User: The target is Protein NrdI from Bacillales, and the binder is a nanobody.
Target sequence: MFIVFDSKTGNVRRFVQKLGLPEHNLIELKAGLKVYEPFILLTYTTGMGQVPQTTLDFLKANHTNLYAVVSSGNKNWGQNFALSANKISNMYGVPILHKFEMSGMPEDVEIVRERVQNISYETHRIKQRSDTA
Starting nanobody sequence: QVQLVESGGGLVQAGASLRLSCAASGSIDTLSFGVFGWYRQAPGKQRELVAAIFSGGPFTNYADSVKGRFTISRDRAKNMVYLQMNSLKPEDTAVYYCNFVDLYARGLKESWGQGTQVTVSS

Co-folded model of the target and the binder:
Amino acid sequence: MFIVFDSKTGNVRRFVQKLGLPEHNLIELKAGLKVYEPFILLTYTTGMGQVPQTTLDFLKANHTNLYAVVSSGNKNWGQNFALSANKISNMYGVPILHKFEMSGMPEDVEIVRERVQNISYETHRIKQRSDTA
Amino acid sequence: QVQLVESGGGLVQAGASLRLSCAASGSIDTLSFGVFGWYRQAPGKQRELVAAIFSGGPFTNYADSVKGRFTISRDRAKNMVYLQMNSLKPEDTAVYYCNFVDLYARGLKESWGQGTQVTVSS
Repeated sequence: MFIVFDSKTGNVRRFVQKLGLPEHNLIELKAGLKVYEPFILLTYTTGMGQVPQTTLDFLKANHTNLYAVVSSGNKNWGQNFALSANKISNMYGVPILHKFEMSGMPEDVEIVRERVQNISYETHRIKQRSDTA
Repeated sequence: QVQLVESGGGLVQAGASLRLSCAASGSIDTLSFGVFGWYRQAPGKQRELVAAIFSGGPFTNYADSVKGRFTISRDRAKNMVYLQMNSLKPEDTAVYYCNFVDLYARGLKESWGQGTQVTVSS
């Protein structure tokens, strides 16, 4: 399972590093990036609960392979906390795996790691069962 | 707590088509992050995977024996999962079960329907 992440201040990048996933599965979002494989998006929230423009532009071209979204935020924004995840979920019909503050606490990392690994484990198990003679 | 109810089974002649339906009920959050599957069990055989679909993304998978004949699909608004079965063969005769694997839950909690009988006569 690929992780595509968008980070401005380094919070999301630090979170992704804590996941301890293989580096070849981690892709930092850049303009013009095209992803042809299933992926989970990790992004941040800007302003008054907005999706970063770089994330929006990427998803316009790549949403068909999007499985789920995670967002960082700041709880000082109250109801606007990590709303970029909600907006992406509403736009593309994908689940929100988790929301975390700043670069995340150890329990945030564990929750996201487990849910990412659950996708990978189940898809692998299904492929093995379908390939049985 | 996820509940699954299958329907659409029956007795058909070889070469016919059937569409199985699975109605899922549970929390919207749970059903949004999981894998729906169709399994089947013929008399004297182990339950085998037929097709699977991810609830939130494009992932589908099929057993080799059904590729090109069966199609799994999902109506997210209605929480329905379908199995379109074309070019049915006597070997497809089985009880068909709907399955859901909760990917939010630790340990990949599974839910199963009661099954619907499909019988294909030659």

Reply: The structures and the binding outcomes discussed here are all computed from modeled complexes of target and binder; none is a measurement.

User: Step 1 makes three changes to the starting design: Pro58Val + Arg106Lys + Leu108Trp. What happens?

Reply: Residues are counted straight along the chain shown, not by an antibody scheme. In the binder, Pro58 in CDR2 only grazes the target's Thr64. Arg106 in CDR3 forms a salt bridge with the target's Glu114, and Leu108, also in CDR3, rests against Asn118 and Tyr121. The triple mutant is a poorer predicted binder, so the starting design remains the current lead. Val58 has no lasting contact and Lys106 hardly meets Glu114, while Trp108 reaches Tyr121 and Arg125 and hydrogen-bonds to Glu122. The weakened salt bridge may outweigh what Trp108 gains, but the three mutations can't be separated.

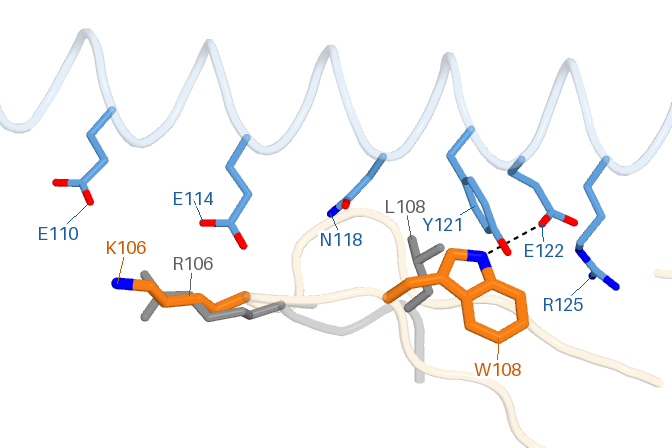
Close-up of Leu108Trp and Arg106Lys, with the old side chains gray, the new ones orange and the target's Glu110, Glu114, Asn118, Tyr121, Glu122 and Arg125 blue. The close-ups each come from a single predicted structure, whose polar contacts are dashed; only those that persist from model to model count as bonds in the text.

User: Step 2 is a single mutation in CDR3, Val101Lys. What does Val101 do, and does lysine suit the spot?

Reply: Val101 lies against the target's Glu122. With lysine there, the design is much less likely to bind, by the model, and the current lead stays. The modeled pose is too uncertain for new contacts to be read. Lysine and glutamate carry opposite charges and might be expected to attract, so simple charge pairing doesn't explain this result.

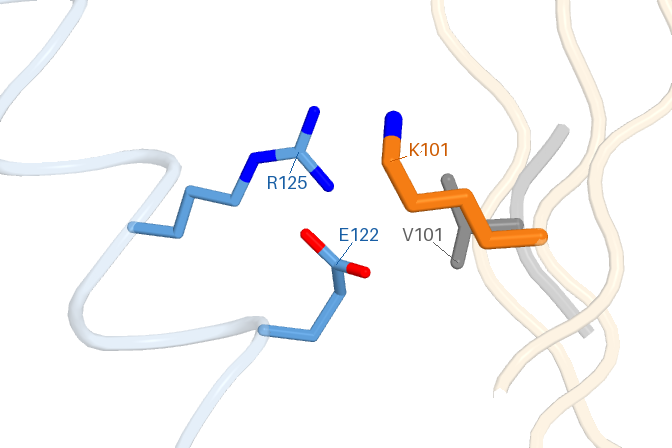
Close-up of Val101Lys beside the target's Glu122 and Arg125.

User: Step 3 turns to CDR2 with Phe59Val. What is at stake?

Reply: Phe59 sits against the target's Tyr67, one aromatic ring meeting another. Valine is computed to be unfavorable here, by a plain margin, and the current lead is kept. Val59 still touches Tyr67, so the contact survives in name. A likely reason is size: valine is smaller and has no ring, so it offers Tyr67 less surface.

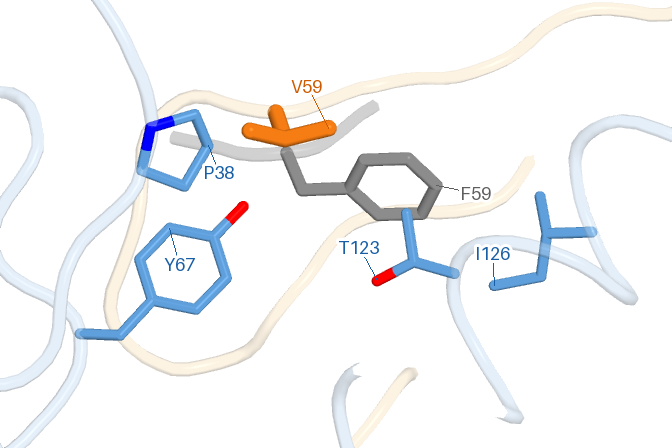
Close-up of Phe59Val with the target's Pro38, Tyr67, Thr123 and Ile126.

User: Step 4 is Leu103Gln, in CDR3. What does the leucine contribute?

Reply: Its side chain nestles among the target's Asn118, Ile119 and Glu122, on a helix, and its backbone hydrogen-bonds to Asn118. Predicted affinity falls sharply with glutamine, so this mutation isn't carried forward. The model offers no dependable pose for Gln103. The loss may reflect a polar side chain replacing a greasy one next to Ile119.

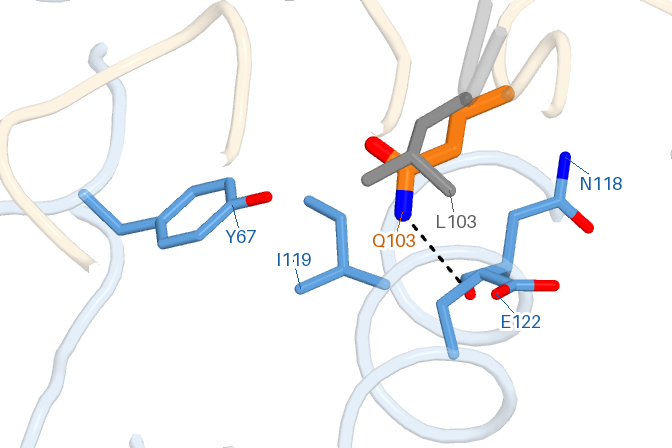
Close-up of Leu103Gln with the target's Tyr67, Asn118, Ile119 and Glu122.

User: Step 5 combines Phe54Asn + Ser55Thr in CDR2 with Tyr104Leu in CDR3. How does that go?

Reply: Phe54 touches the target's Tyr67, and Ser55 has no lasting contact. The side chain of Tyr104 hydrogen-bonds to the backbone of Ile96 and also lies against Arg115. The combination ranks far lower than the current lead, which stands. None of the three new residues has a pose firm enough to interpret. Leu104 can't make the tyrosine's side-chain hydrogen bond, which may contribute, but the blame can't be assigned to any one mutation.

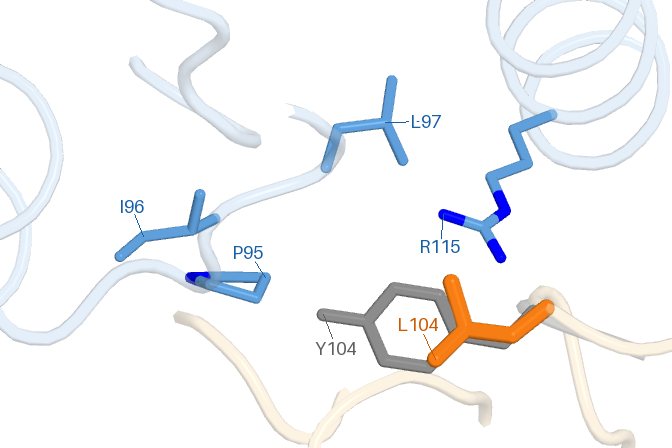
Close-up of Tyr104Leu with the target's Pro95, Ile96, Leu97 and Arg115.

User: Step 6 is Phe33Ile + Pro58Leu + Tyr104Phe. What do these positions do in the current lead?

Reply: Phe33, in CDR1, covers the target's Pro95, Leu97 and Ile119. Pro58 grazes Thr64, and Tyr104 holds the backbone of Ile96 and touches Arg115. The triple mutant is a much poorer predicted binder, and the lead doesn't change. Ile33 keeps only Pro95. Leu58 lightly brushes His63, Leu66, Tyr92 and Val94, while Phe104 meets Leu97 and Arg115 without the hydrogen bond to Ile96. Asn61 gains one to the backbone of Ile126. Lost contact at 33 and the missing hydroxyl at 104 are both plausible causes, not separable here.

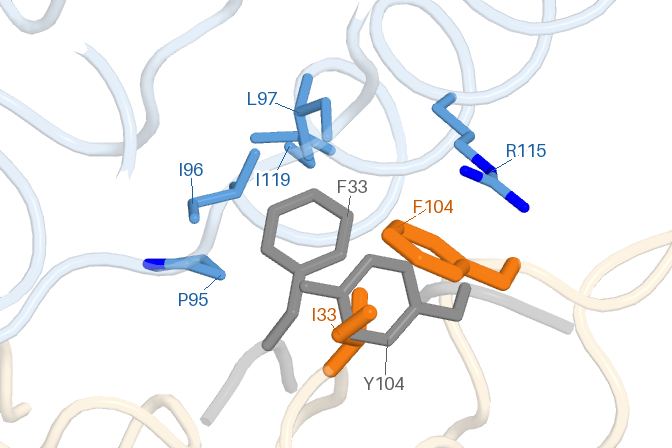
Close-up of Tyr104Phe and Phe33Ile with the target's Pro95, Ile96, Leu97, Arg115 and Ile119.

User: Step 7 goes back to position 103 with Leu103Phe. Could a larger greasy side chain work there?

Reply: The leucine's neighbors are still Asn118, Ile119 and Glu122, with its backbone bonded to Asn118. Phenylalanine ranks lower, though the drop is smaller than glutamine's, and the mutation is dropped. Phe103 touches Tyr67, Ile119 and Glu122 but loses both contacts with Asn118. The ring is probably too bulky to sit as the leucine does.

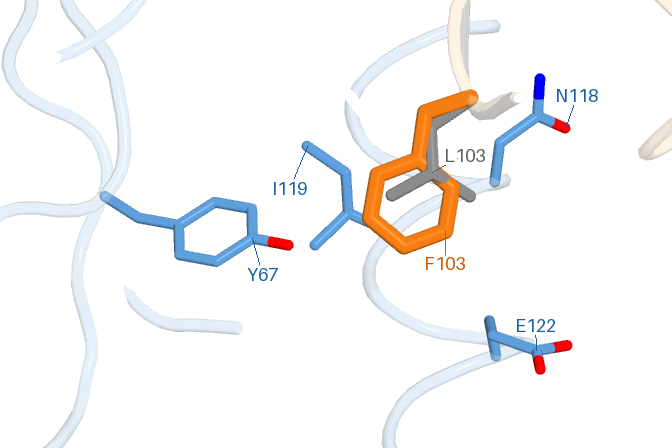
Close-up of Leu103Phe with the target's Tyr67, Asn118, Ile119 and Glu122.

User: Step 8 is Leu108Ile, a change of shape more than of size. What does it do?

Reply: Leu108 lies against the target's Asn118 and Tyr121. Predicted affinity is about level with the current lead, which is retained. Ile108 touches the same two residues, which fits the flat result. Nearby, Tyr104 trades its side-chain bond to Ile96 for a backbone bond to Arg115, and Ala105 loses its backbone bond to Asn118.

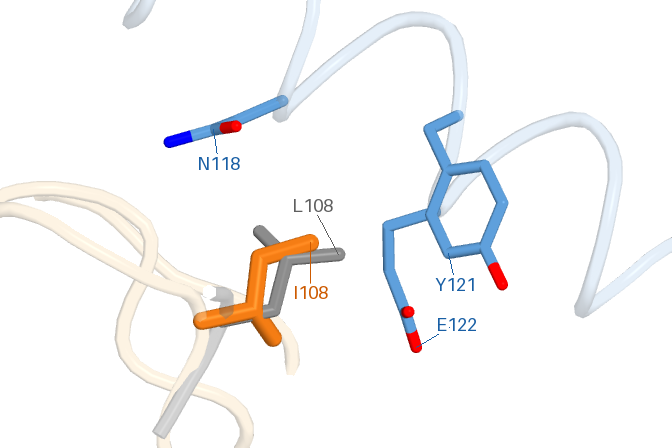
Close-up of Leu108Ile with the target's Asn118, Tyr121 and Glu122.

User: Step 9 is Phe33Leu, in CDR1. How does a smaller, ringless side chain fare?

Reply: The phenylalanine covers Pro95, Leu97 and Ile119. Leucine is computed to be favorable, and Phe33Leu becomes the current lead. Leu33 touches Pro95, Leu97 and Arg115. Gly57 gains a backbone-to-backbone hydrogen bond with Gly93, and Tyr104 a backbone bond to Arg115, while its side-chain bond to Ile96 and Ala105's bond to Asn118 are lost. Leucine stays greasy with less bulk, which may let the loops settle closer, though that is only an inference.

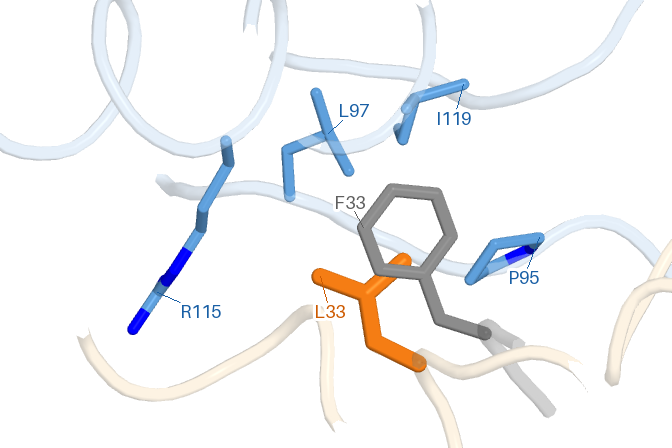
Close-up of Phe33Leu with the target's Pro95, Leu97, Arg115 and Ile119.

User: Step 10, on that new lead, is Leu103Val. Is a slightly shorter greasy residue tolerated?

Reply: Leu103 still touches Asn118, Ile119 and Glu122. With valine the design is far less likely to bind, by the model, and the Leu33 lead stays. No trustworthy pose emerges for Val103. Valine is just as greasy in character but shorter, so reach is the likelier problem.

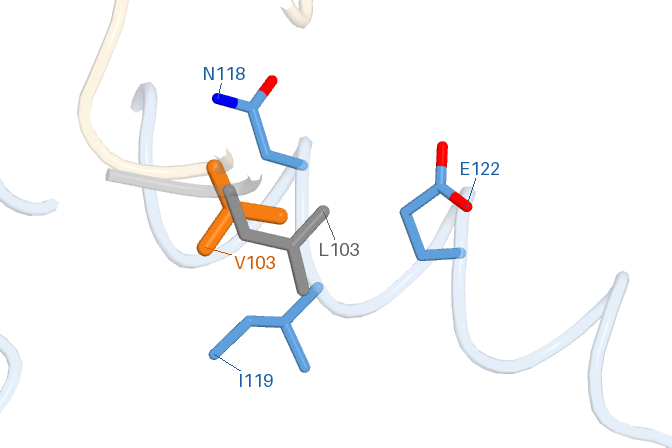
Close-up of Leu103Val with the target's Asn118, Ile119 and Glu122.

User: Step 11 is Val35Ile, in CDR1. What does the extra carbon bring?

Reply: Val35 rests on the target's Glu122 and Ile126. The mutant ranks level with the current lead, so the lead is unchanged. Ile35 touches the same pair, and Phe59 picks up contacts with Ile126 and Lys127. Those additions bring no predicted gain; both side chains are greasy and seem to fill the spot equally well.

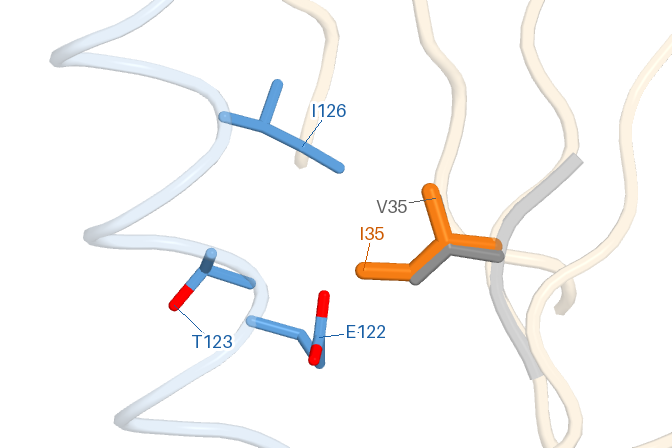
Close-up of Val35Ile with the target's Glu122, Thr123 and Ile126.

User: Step 12 is Gly57His, in CDR2. What does a glycine contribute there?

Reply: It has no side chain, but its backbone hydrogen-bonds to the backbone of the target's Gly93. Histidine makes a poorer predicted binder, and the current lead remains. The His57 side chain hydrogen-bonds to the backbones of Thr64 and Leu66 and touches Leu66, yet the link to Gly93 is gone. The added bulk may disturb a close approach that glycine permits.

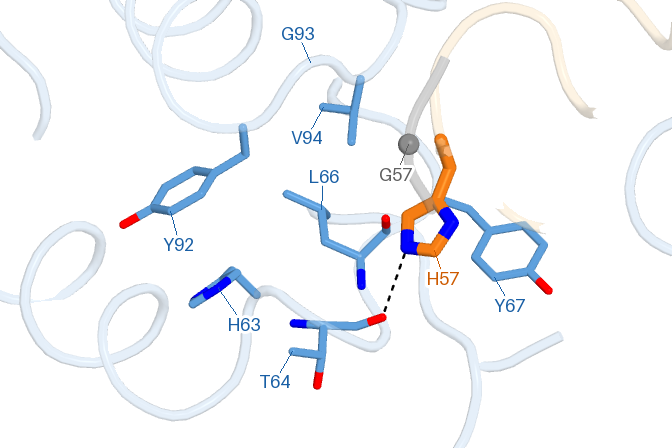
Close-up of Gly57His with the target's His63, Thr64, Leu66, Tyr67, Tyr92, Gly93 and Val94.

User: Step 13 tests Tyr104Phe alone. What is the tyrosine doing in this lead?

Reply: Its backbone hydrogen-bonds to the target's Arg115, and its side chain lies against the same residue. Removing the hydroxyl lowers predicted affinity by a large amount, and the mutation isn't kept. Phe104 shows the same contacts with Arg115; the only listed loss is the Gly57–Gly93 backbone bond. The contacts don't account for so big a drop, though losing a polar group may matter.

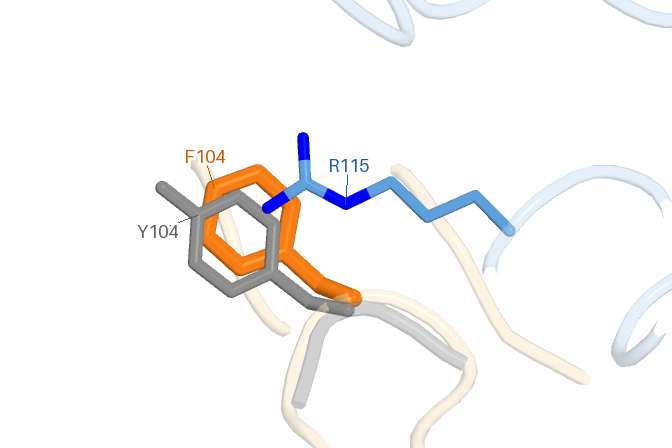
Close-up of Tyr104Phe with the target's Arg115.

User: Step 14 puts a different ring at the same position: Tyr104Trp. What changes?

Reply: The starting point is the same, a tyrosine bonded through its backbone to Arg115 and resting against it. Tryptophan is a better predicted binder, and the design with Leu33 and Trp104 becomes the current lead. Trp104 keeps both Arg115 contacts, and Leu33 now also touches Ile119. Tryptophan is a large aromatic that, unlike phenylalanine, has a polar N–H, which may be why it fares better.

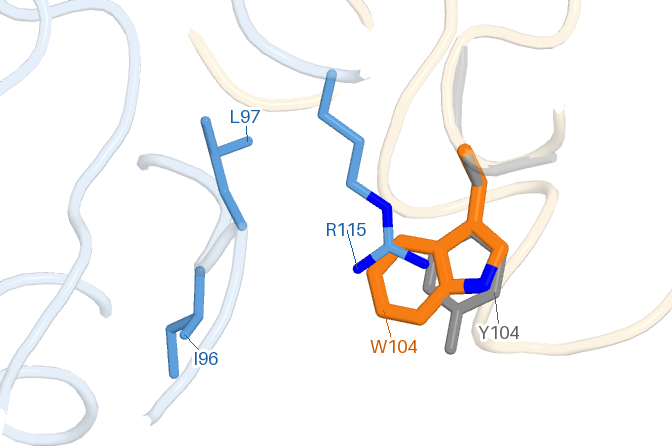
Close-up of Tyr104Trp with the target's Ile96, Leu97 and Arg115.

User: Step 15 is Leu33Asn + Phe59Leu + Leu108Arg. What are the old residues touching now?

Reply: Leu33 covers Pro95, Leu97, Arg115 and Ile119. Phe59 meets Tyr67, Thr123 and Ile126, and Leu108 meets Asn118 and Tyr121. Together the changes are computed to be strongly unfavorable, and the lead holds. Asn33 keeps only Pro95 and Leu59 only Tyr67. Arg108 gains a salt bridge with Glu122 but sits near Arg125, which has the same charge. Trp104 reaches Ile96 and Leu97, though Val35 and Leu49 each lose a contact. Shrinking greasy contact is a reasonable explanation, but no single mutation can be singled out.

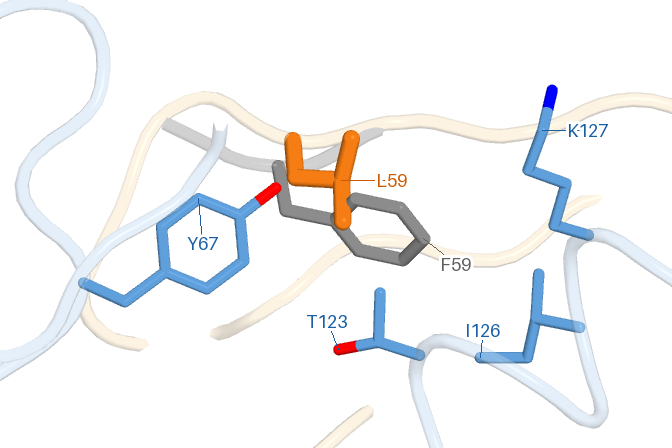
Close-up of Phe59Leu with the target's Tyr67, Thr123, Ile126 and Lys127.

User: Step 16 is Thr30Ile + Phe54Asn + Pro58Arg. What do those three do beforehand?

Reply: Thr30, in CDR1, has no lasting contact. Phe54 touches Tyr67, Pro95 and Ile119, and Pro58 only skims Thr64 and Leu66. The triple mutant ranks higher, and all three mutations enter the current lead. Ile30 still has no lasting contact, and Asn54 keeps only Tyr67. The Arg58 side chain hydrogen-bonds to the backbones of His63, Leu66 and Tyr92 and touches Val94. Those new bonds are the most visible gain, but the mutations came together, so Arg58 can't be given sole credit.

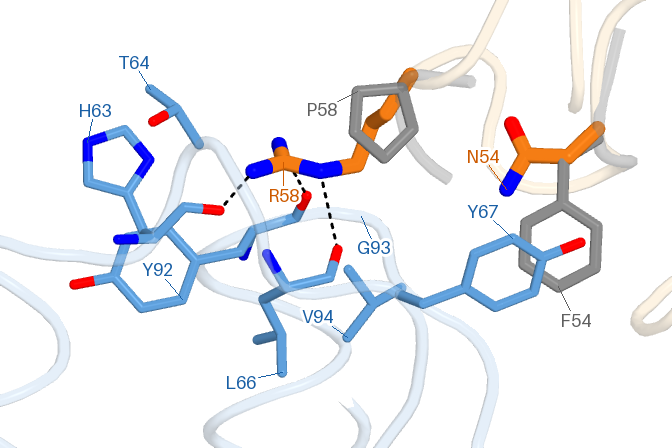
Close-up of Pro58Arg and Phe54Asn with the target's His63, Thr64, Leu66, Tyr67, Tyr92, Gly93 and Val94.

User: Step 17 is Phe59Tyr, adding a hydroxyl to the ring. Does position 59 welcome it?

Reply: Phe59 now touches Pro38, Asn65, Leu66 and Tyr67. Tyrosine is less likely to bind, by the model, and the lead is unchanged. The Tyr59 side chain hydrogen-bonds to the backbone of Asn65 but loses Leu66. A polar group in a mostly greasy spot may cost more than the new bond returns.

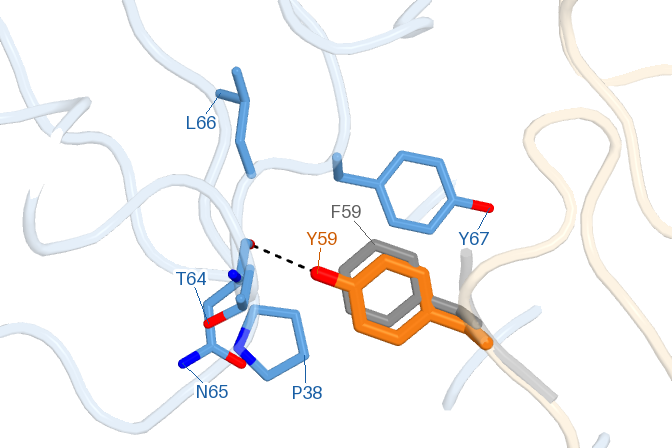
Close-up of Phe59Tyr with the target's Pro38, Thr64, Asn65, Leu66 and Tyr67.

User: Step 18 is Leu33Ile + Val35Gln + Leu103Glu. What are these three holding?

Reply: Leu33 touches Pro95, Leu97, Arg115 and Ile119; Val35 touches Glu122 and Ile126; Leu103 touches Asn118, Ile119 and Glu122, with its backbone bonded to Asn118. Predicted affinity falls steeply, and the lead survives. The pose is too unsure to show new contacts. Glu103 would bring a negative charge toward Glu122, a likely penalty, though the three effects can't be told apart.

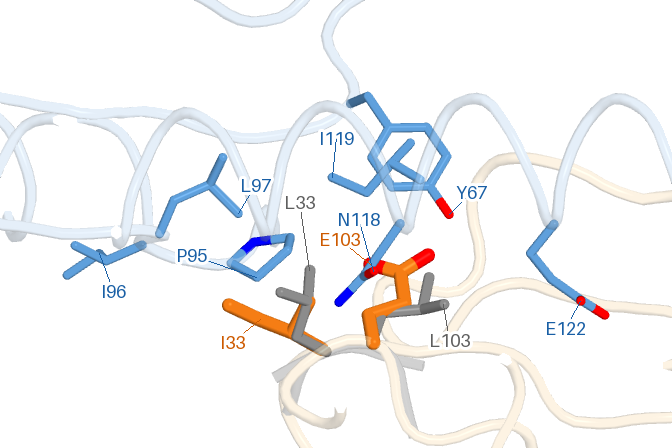
Close-up of Leu103Glu and Leu33Ile, laid onto the earlier design's pose, with the target's Tyr67, Pro95, Ile96, Leu97, Asn118, Ile119 and Glu122.

User: Which design ends up best?

Reply: The one from step 16, carrying Thr30Ile, Phe33Leu, Phe54Asn, Pro58Arg and Tyr104Trp. It ranks far above the starting design, and its modeled interface is confident.
Final nanobody sequence: QVQLVESGGGLVQAGASLRLSCAASGSIDILSLGVFGWYRQAPGKQRELVAAINSGGRFTNYADSVKGRFTISRDRAKNMVYLQMNSLKPEDTAVYYCNFVDLWARGLKESWGQGTQVTVSS

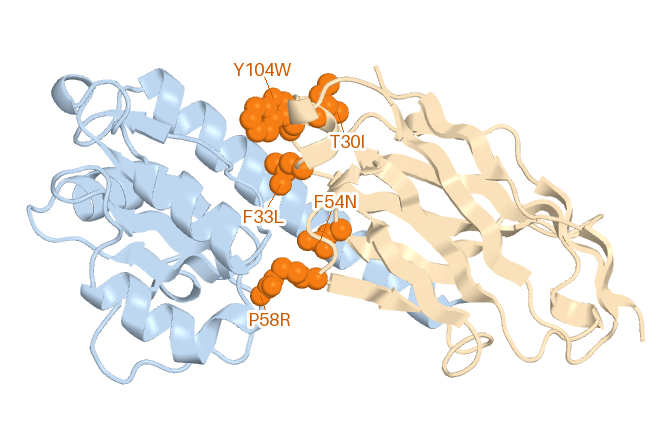
The whole final complex, with the target pale blue, the binder pale orange and the side chains that differ from the start as orange spheres.

User: What, then, does this target want from a binder?

Reply: The predictions favor a greasy center with polar contacts around it. Position 103 is the strictest: leucine fits against Asn118, Ile119 and Glu122, while valine, glutamine and phenylalanine each do worse alone. At 33, leucine beats phenylalanine; isoleucine and asparagine appear only in combinations that fail, so their own effects stay open. Position 59 favors phenylalanine over valine or tyrosine. Positions 35 and 108 are more forgiving, accepting either valine or isoleucine at 35 and either leucine or isoleucine at 108.

Beside Arg115, position 104 favors tryptophan over tyrosine, and tyrosine over phenylalanine, so a ring alone isn't enough. Position 57 is best left as glycine. Arginine at 58 looks promising for its hydrogen bonds to the target's backbone, but it was only tried alongside Ile30 and Asn54.

Charges need partners. In the final model, Arg106 pairs with Glu114 and Glu110 with Arg125, while Tyr39 hydrogen-bonds to Arg129. Keeping these is sensible, though none was tested alone. The predictions advise against lysine at 101, despite Glu122 nearby, and against trimming or adding polarity to the greasy side chains at 59 and 103. They also caution against counting contacts: His57 and Tyr59 both gain hydrogen bonds, yet both are predicted to bind less well.